Client: A lone tryptophan sits among the helices that form this site on the flagellar secretion chaperone FliS, from a Phycisphaerales bacterium. What does such a surface want from a 65-residue minibinder?

The target is: MPATPPNAYLRTKVMTASPAELRLLLIDGAIRFAEQARTGLVEQDHEKMFNGATRCQDIVMELLTTLRPDQAPELCERLSALYTYLYKRMVEGATTRDIKAVDEVLELLRYERETWVMLMDKLASDAGAAAAAPGAMSVQG

The starting binder is: MSEDDKRSPFDLMKEALKEIANSFKNLKPEEAAEVIESATKVFAERVRKKVSKGTLELGDDDDDD

Here is the predicted structure of the unmutated complex.
């Protein structure tokens, strides 16, 4: 058997990541599979394109179906519309072999990724200041 | 004057994402934590179960190089 596949590290991260990091991993996975689908379209590799598109759609469906509208209904409504659009657009890109549709999916996913990272950075900078090192906070205040 | 049709569904989604990002920029760390918690609480348990069962793939296990 060849060396450990690169995604063995990813599986371990899934099991140990914080919930926020796990959502980022899903977004990253959707991007990776959409990129695989795009590459499949460029190379006229139907299997690569279909597998990438299908796996990206699976991730987007998880993001959509795990929304909790009871706490932030307007945010959830907007995210639901986004994920519904991403799902439909990826289906269109794969079935009509439209690279532009896949590029739109990629652009939106990357923007969402940056937005999620910004939100996590707000939490991490506060948590890092408080919990990064025992007693380190007492130096300057 | 019919320039409103320049707004494709894609452009409308980008505008919506920009508004979400702007609203997040103004959050205090406590508020950001609340958004993250409500967006991830049930999500993480479900995803981990599916990944461990192999019913959701997050990365390509590329054994064929």
């Amino acid at each position: 058997m060849p060396a450990t596949p690169p995604n063995a590290y990813l599986r371990t991260k899934v099991m140990t990541a914080s919930p926020a990091e796990l959502r980022l991993l899903l977004i990253d996975g959707a991007i990776r599979f959409a990129e695989q689908a795009r590459t499949g379209l460029v190379e006229q590799d139907h299997e690569k394109m279909f597998n990438g598109a299908t796996r990206c759609q699976d991730i987007v469906m998880e993001l959509l179906t795990t929304l909790r509208p009871d706490q932030a209904p307007e945010l959830c409504e907007r995210l639901s519309a986004l994920y519904t659009y991403l799902y439909k657009r990826m289906v269109e890109g794969a079935t009509t072999r439209d690279i532009k549709a896949v590029d739109e999916v990629l652009e939106l996913l990357r923007y969402e990724r940056e937005t999620w990272v910004m939100l996590m950075d707000k939490l991490a900078s506060d948590a890092g200041a408080a919990a990064a090192a025992p007693g380190a906070m007492s130096v300057q205040g | 004057m019919s320039e409103d049709d320049k707004r494709s569904p894609f452009d409308l989604m980008k505008e919506a994402l920009k508004e979400i990002a702007n609203s997040f920029k103004n959050l205090k760390p406590e508020e950001a934590a609340e958004v993250i918690e409500s967006a991830t609480k049930v999500f993480a348990e479900r995803v981990r179960k599916k990944v461990s069962k192999g019913t959701l793939e997050l990365g390509d296990d590329d054994d064929d190089d």

Consultant: The structures and outcomes here are all computed, from predicted complexes assessed at the interface, and none is measured. Each variant makes one replacement in the template, meaning the best binder so far.

Client: Binder Asp61, in the tail, grazes target Asn7. After Asp61Ile, how well does it bind?

Consultant: About as well as before, by prediction. Isoleucine rests against target Leu10 and Val14, without evident benefit.

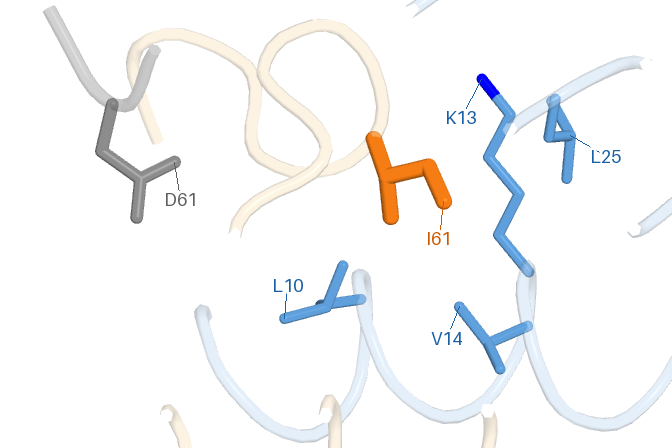
Asp61Ile near target Leu10 and Val14, with the old side chain gray, the new one orange and target residues blue. These views use one predicted model apiece and draw its polar contacts as dashes; the text counts only contacts that most of the models share.

Client: Val51, in the binder's second helix, touches target Val14. Is Val51Leu an upgrade?

Consultant: No, it's a predicted sideways move. Leucine meets the same valine, so its extra carbon seems to add little.

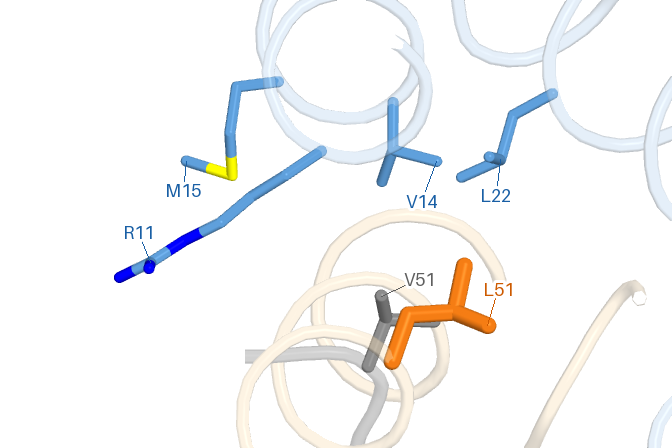
Val51Leu beside target Val14, Met15 and Leu22.

Client: Ala21, in the binder's first helix, lies against target Thr115. What would you expect Ala21Val to do to binding?

Consultant: I'd expect it to weaken. Valine reaches target Met118 as well as Thr115, but branching so near the backbone may suit this helical position poorly.

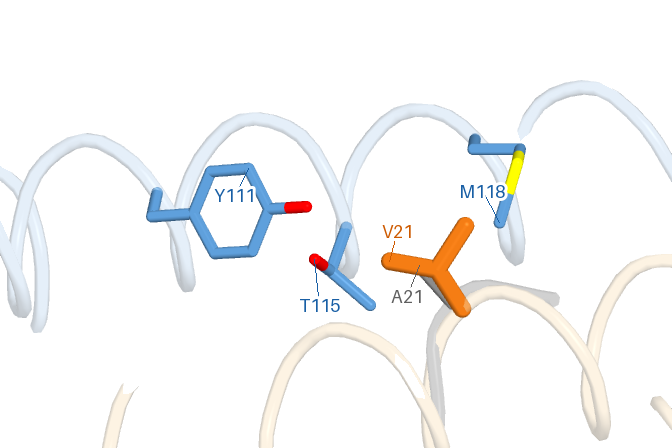
Ala21Val facing target Tyr111, Thr115 and Met118.

Client: Binder Thr40, in the second helix, meets target Pro19, Arg23 and that tryptophan, Trp116. How well does Thr40Ser bind?

Consultant: Less well, in the prediction. Serine keeps only Pro19, and binder Ala39 also loses Trp116. Threonine's methyl group probably fills useful space.

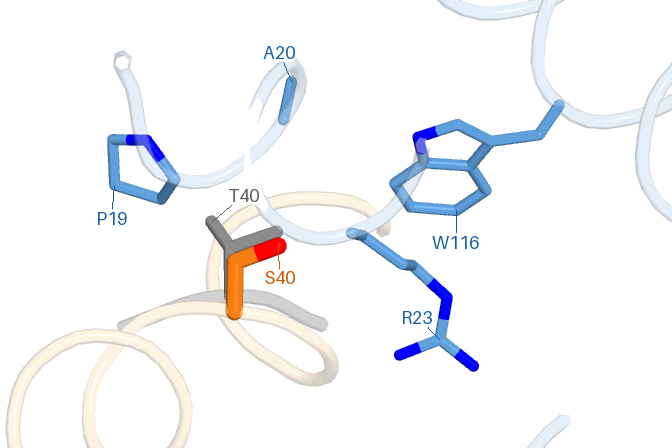
Thr40Ser among target Pro19, Arg23 and Trp116.

Client: A turn along, binder Phe43 nestles among target Leu22, Arg23, Leu26, Leu63 and Thr66. Is Phe43Met an upgrade?

Consultant: Yes, a predicted upgrade, and it becomes the template. Methionine keeps those partners except Leu63, while binder Val42 gains Thr66. A flexible hydrophobic chain may settle here more easily than a rigid ring.

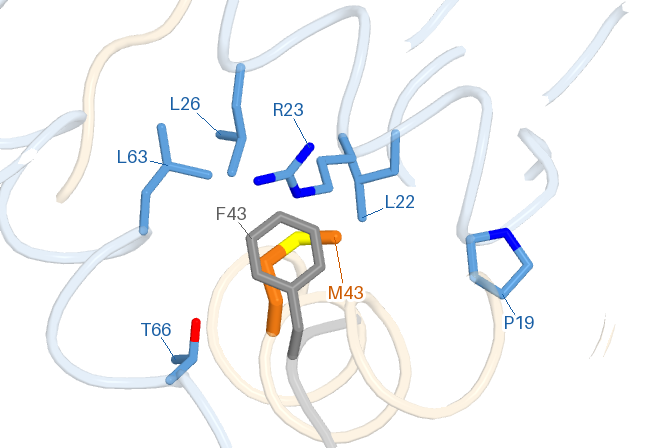
Phe43Met among target Leu22, Arg23, Leu26, Leu63 and Thr66.

Client: Binder Lys53, late in the second helix, has no steady partner. What should Lys53Glu do to binding?

Consultant: Nothing much is predicted. Glutamate finds no partner either, which probably explains why reversing the charge matters so little.

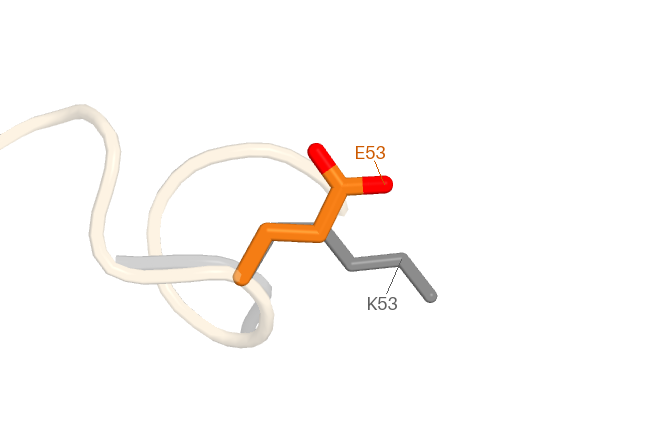
Lys53Glu, with no target residue close enough to draw.

Client: In this template, binder Ala21 only brushes target Thr115 and Met118. How well does Ala21His bind?

Consultant: Better, by prediction, so His21 joins Met43 in the template. It contacts target Tyr111, Thr115 and Met118 and hydrogen-bonds to Thr115. Unlike valine, histidine branches farther from the backbone and offers a polar ring, which may suit this partly polar patch.

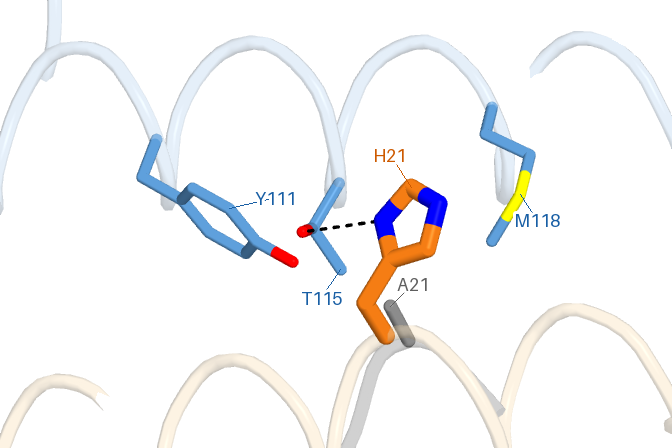
Ala21His facing target Tyr111, Thr115 and Met118.

Client: Binder Asp61 now has no steady contact. Is Asp61Ile an upgrade on this template?

Consultant: No, the computed move is sideways. Isoleucine finds target Leu10, but a contact from a presumably mobile tail may be worth little.

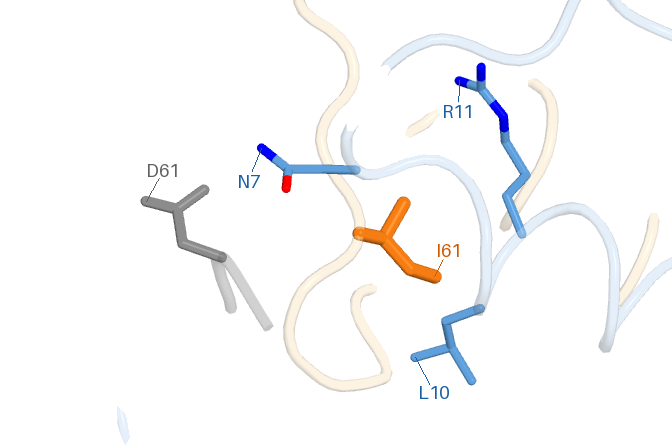
Asp61Ile near target Asn7, Leu10 and Arg11.

Client: Binder Phe10, in the first helix, covers target Glu104, Glu107 and Leu108. What would Phe10Pro do to binding?

Consultant: It's predicted to weaken it. Proline touches target Tyr85 and Glu104 but gives up Glu107 and Leu108. Both the smaller surface and proline's missing backbone hydrogen-bond donor could contribute.

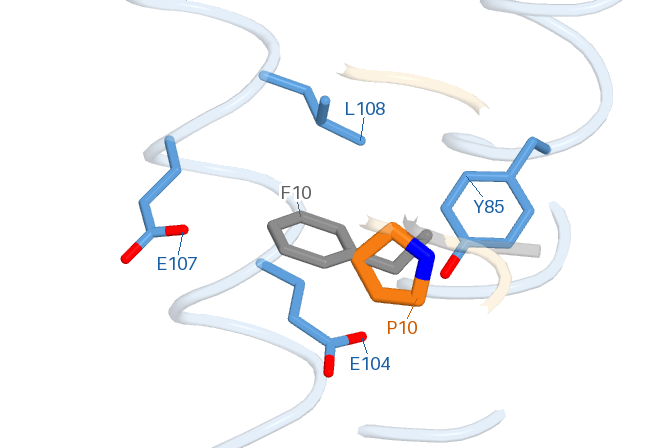
Phe10Pro beside target Tyr85, Glu104, Glu107 and Leu108.

Client: Binder Arg48, in the second helix, hydrogen-bonds to the backbone of target Val14 and Ala17 and leans on Val14, Met15 and Leu22. How well does Arg48Lys bind?

Consultant: About as well, as modelled. Lysine loses the hydrogen bonds but keeps the packing, suggesting that the hydrocarbon stem matters more than the tip.

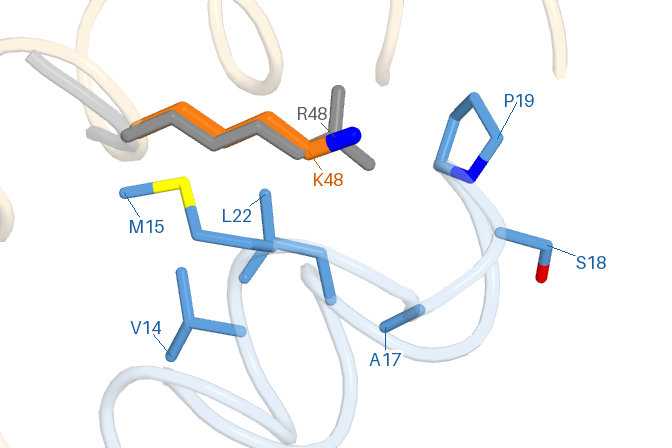
Arg48Lys beside target Val14, Met15, Ala17 and Leu22.

Client: With binder Asp61 still unpartnered, is Asp61Trp an upgrade?

Consultant: No, it's predicted to be a sideways move. The large ring merely skims target Arg55, apparently finding no pocket.

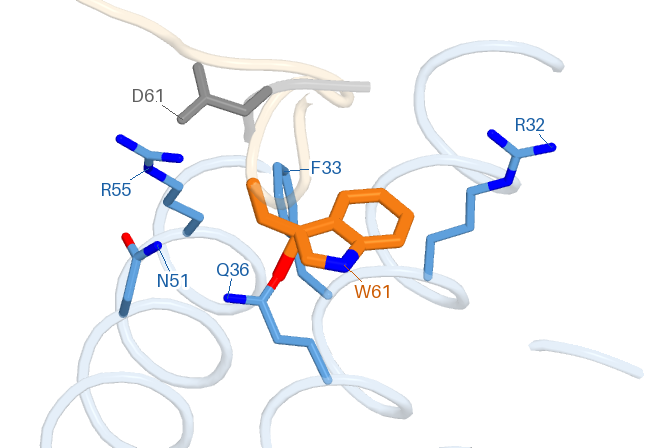
Asp61Trp near target Phe33, Gln36 and Arg55.

Client: Binder Pro29, at the start of the second helix, touches target Asp126. What do you expect from Pro29Ser?

Consultant: I expect no real change in binding. Serine keeps that contact and adds a hydrogen bond to Asp126, which may simply replace one to water.

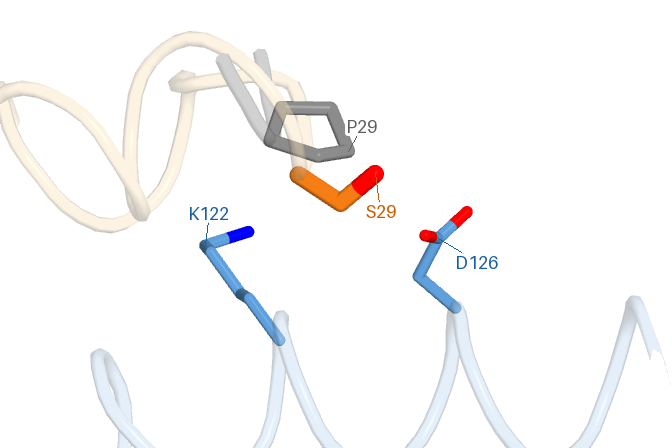
Pro29Ser near target Lys122 and Asp126.

Client: Binder Leu17, in the first helix, sits against target Leu82, Leu108, Tyr111 and Glu112. How well does Leu17Asn bind?

Consultant: Better, the prediction says, and Asn17 enters the template. It keeps Leu82 and Tyr111 and hydrogen-bonds to the backbone of Leu108. That well-placed amide may outweigh the reduced packing and the loss of binder Lys14's salt bridge to target Glu107.

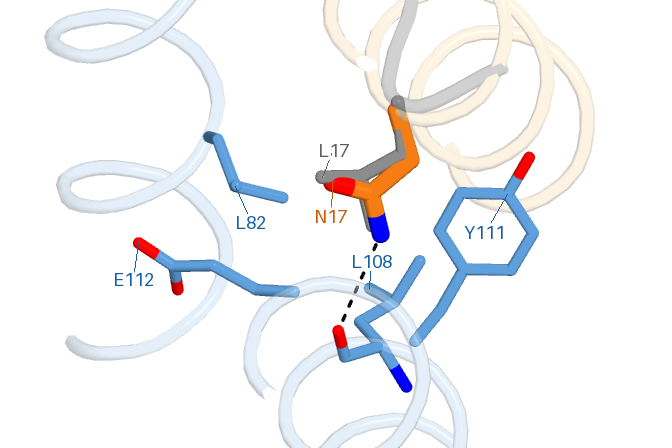
Leu17Asn among target Leu82, Leu108, Tyr111 and Glu112.

Client: Binder Arg48 still bonds to the target backbone at Val14 and Ala17 and touches Met15 and Leu22. Is Arg48Lys an upgrade now?

Consultant: No, it's again a predicted sideways move, so arginine stays. Lysine lies against Val14, Met15 and Leu22 and keeps the Ala17 bond, seemingly doing much the same job.

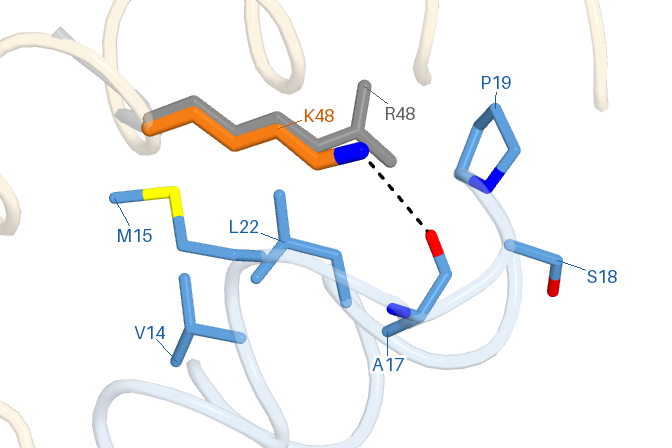
Arg48Lys with target Val14, Met15, Ala17 and Leu22.

Client: Binder Asp61 now touches target Pro6 and hydrogen-bonds to the backbone of Asn7. What would Asp61Ile do to binding here?

Consultant: Probably nothing, going by the prediction. Isoleucine has no lasting contact, so the aspartate's interactions look dispensable.

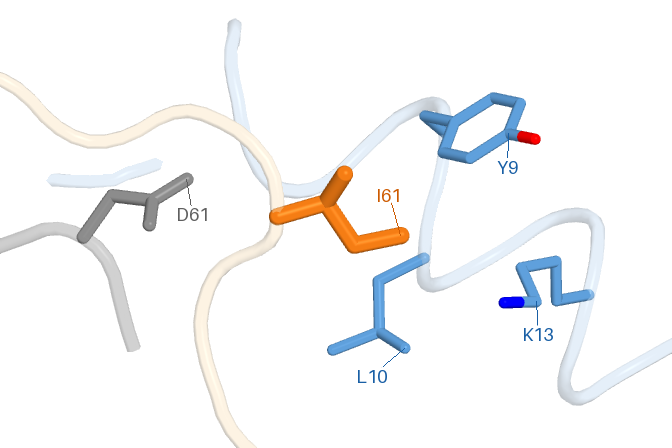
Asp61Ile near target Tyr9, Leu10 and Lys13.

Client: Next door, binder Asp62 forms a salt bridge with target Arg55. How well does Asp62Phe bind?

Consultant: About as well, as computed. The bridge goes and phenylalanine settles nowhere, again suggesting that this end of the tail contributes little.

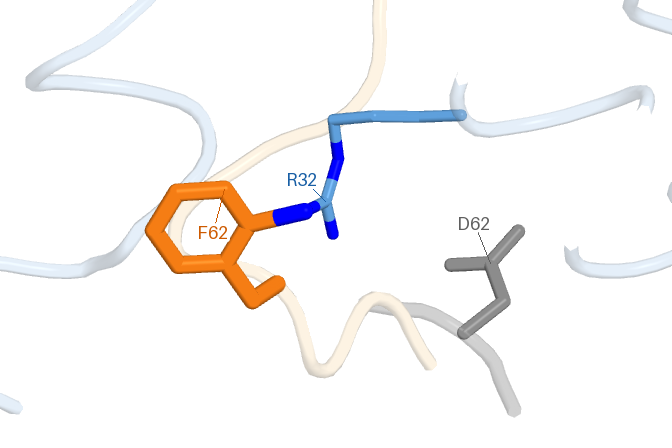
Asp62Phe near target Arg32.

Client: Binder Glu19, in the first helix, rests on target Arg78 and forms a salt bridge with it. Is Glu19Lys an upgrade?

Consultant: No, the modelled move is sideways. Lysine still touches Arg78, now placing like charges together. The contacts don't explain why that is tolerated.

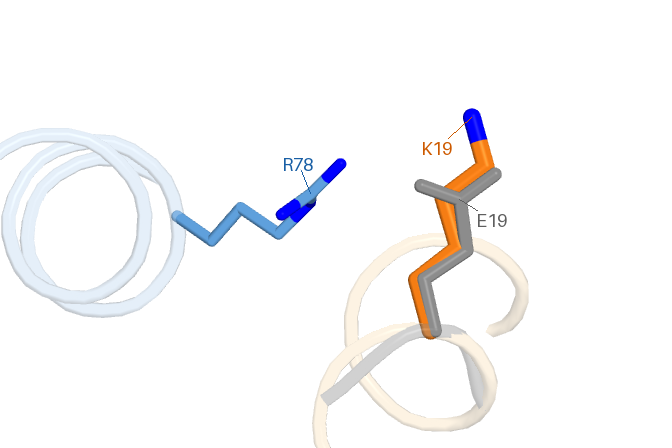
Glu19Lys beside target Arg78.

Client: Binder Ile36, in the second helix, fits among target Ala20, Trp116, Leu119 and Leu123. What would Ile36Tyr do to binding?

Consultant: It's predicted to weaken it greatly. Tyrosine keeps the same partners, but binder Ala32 loses target Leu119 and Lys122. The longer, polar-tipped ring probably disturbs a snug hydrophobic fit, and new backbone hydrogen bonds elsewhere don't compensate.

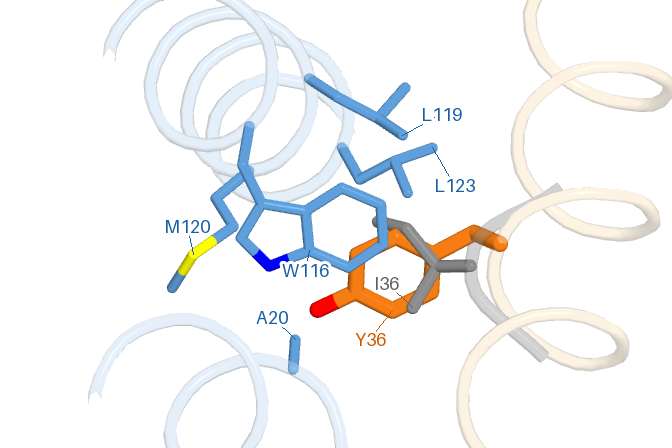
Ile36Tyr among target Ala20, Trp116, Leu119 and Leu123.

Client: Binder Lys14, in the first helix, now only grazes target Glu107 and Leu108. How well does Lys14Glu bind?

Consultant: Far less well, by prediction. Glutamate has no steady contact, binder Phe10 loses target Glu104 and Leu108, and binder Met13 loses target Tyr85. Repulsion from the target's Glu104 and Glu107 plausibly shifts this end of the helix.

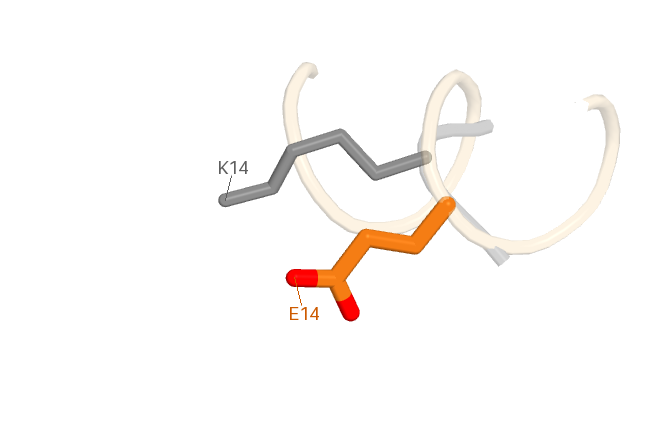
Lys14Glu, with no target residue near enough to draw.

Client: Which design comes out best overall?

Consultant: The one carrying Phe43Met, Ala21His and Leu17Asn. It is predicted to bind far better than the start, with a confidently modelled interface.

Its sequence is: MSEDDKRSPFDLMKEANKEIHNSFKNLKPEEAAEVIESATKVMAERVRKKVSKGTLELGDDDDDD

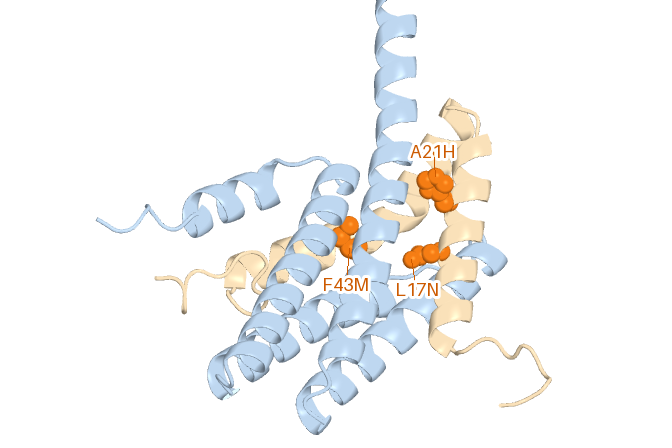
The whole final complex, with the target pale blue, the binder pale orange, and binder Asn17, His21 and Met43 as orange spheres.

Client: So what does this target want from a binder?

Consultant: The predictions favor two closely fitted helices. On the binder's second helix, they favor a compact hydrophobic residue at 36 and threonine's methyl group at 40, both against target Trp116, plus flexible methionine at 43 beside target Leu22 and Leu26. Binder position 48 accepts arginine or lysine.

On the first helix, they favor keeping the phenylalanine ring at 10 and using polar side chains that both pack and hydrogen-bond: asparagine at 17 for the backbone of target Leu108, and histidine at 21 for target Thr115.

They argue most strongly against tyrosine at binder position 36 and a negative charge at 14, and also against proline at 10, valine at 21 and serine at 40. Hydrophobic replacements at tail positions 61 and 62 bring no predicted gain, even when they add contacts.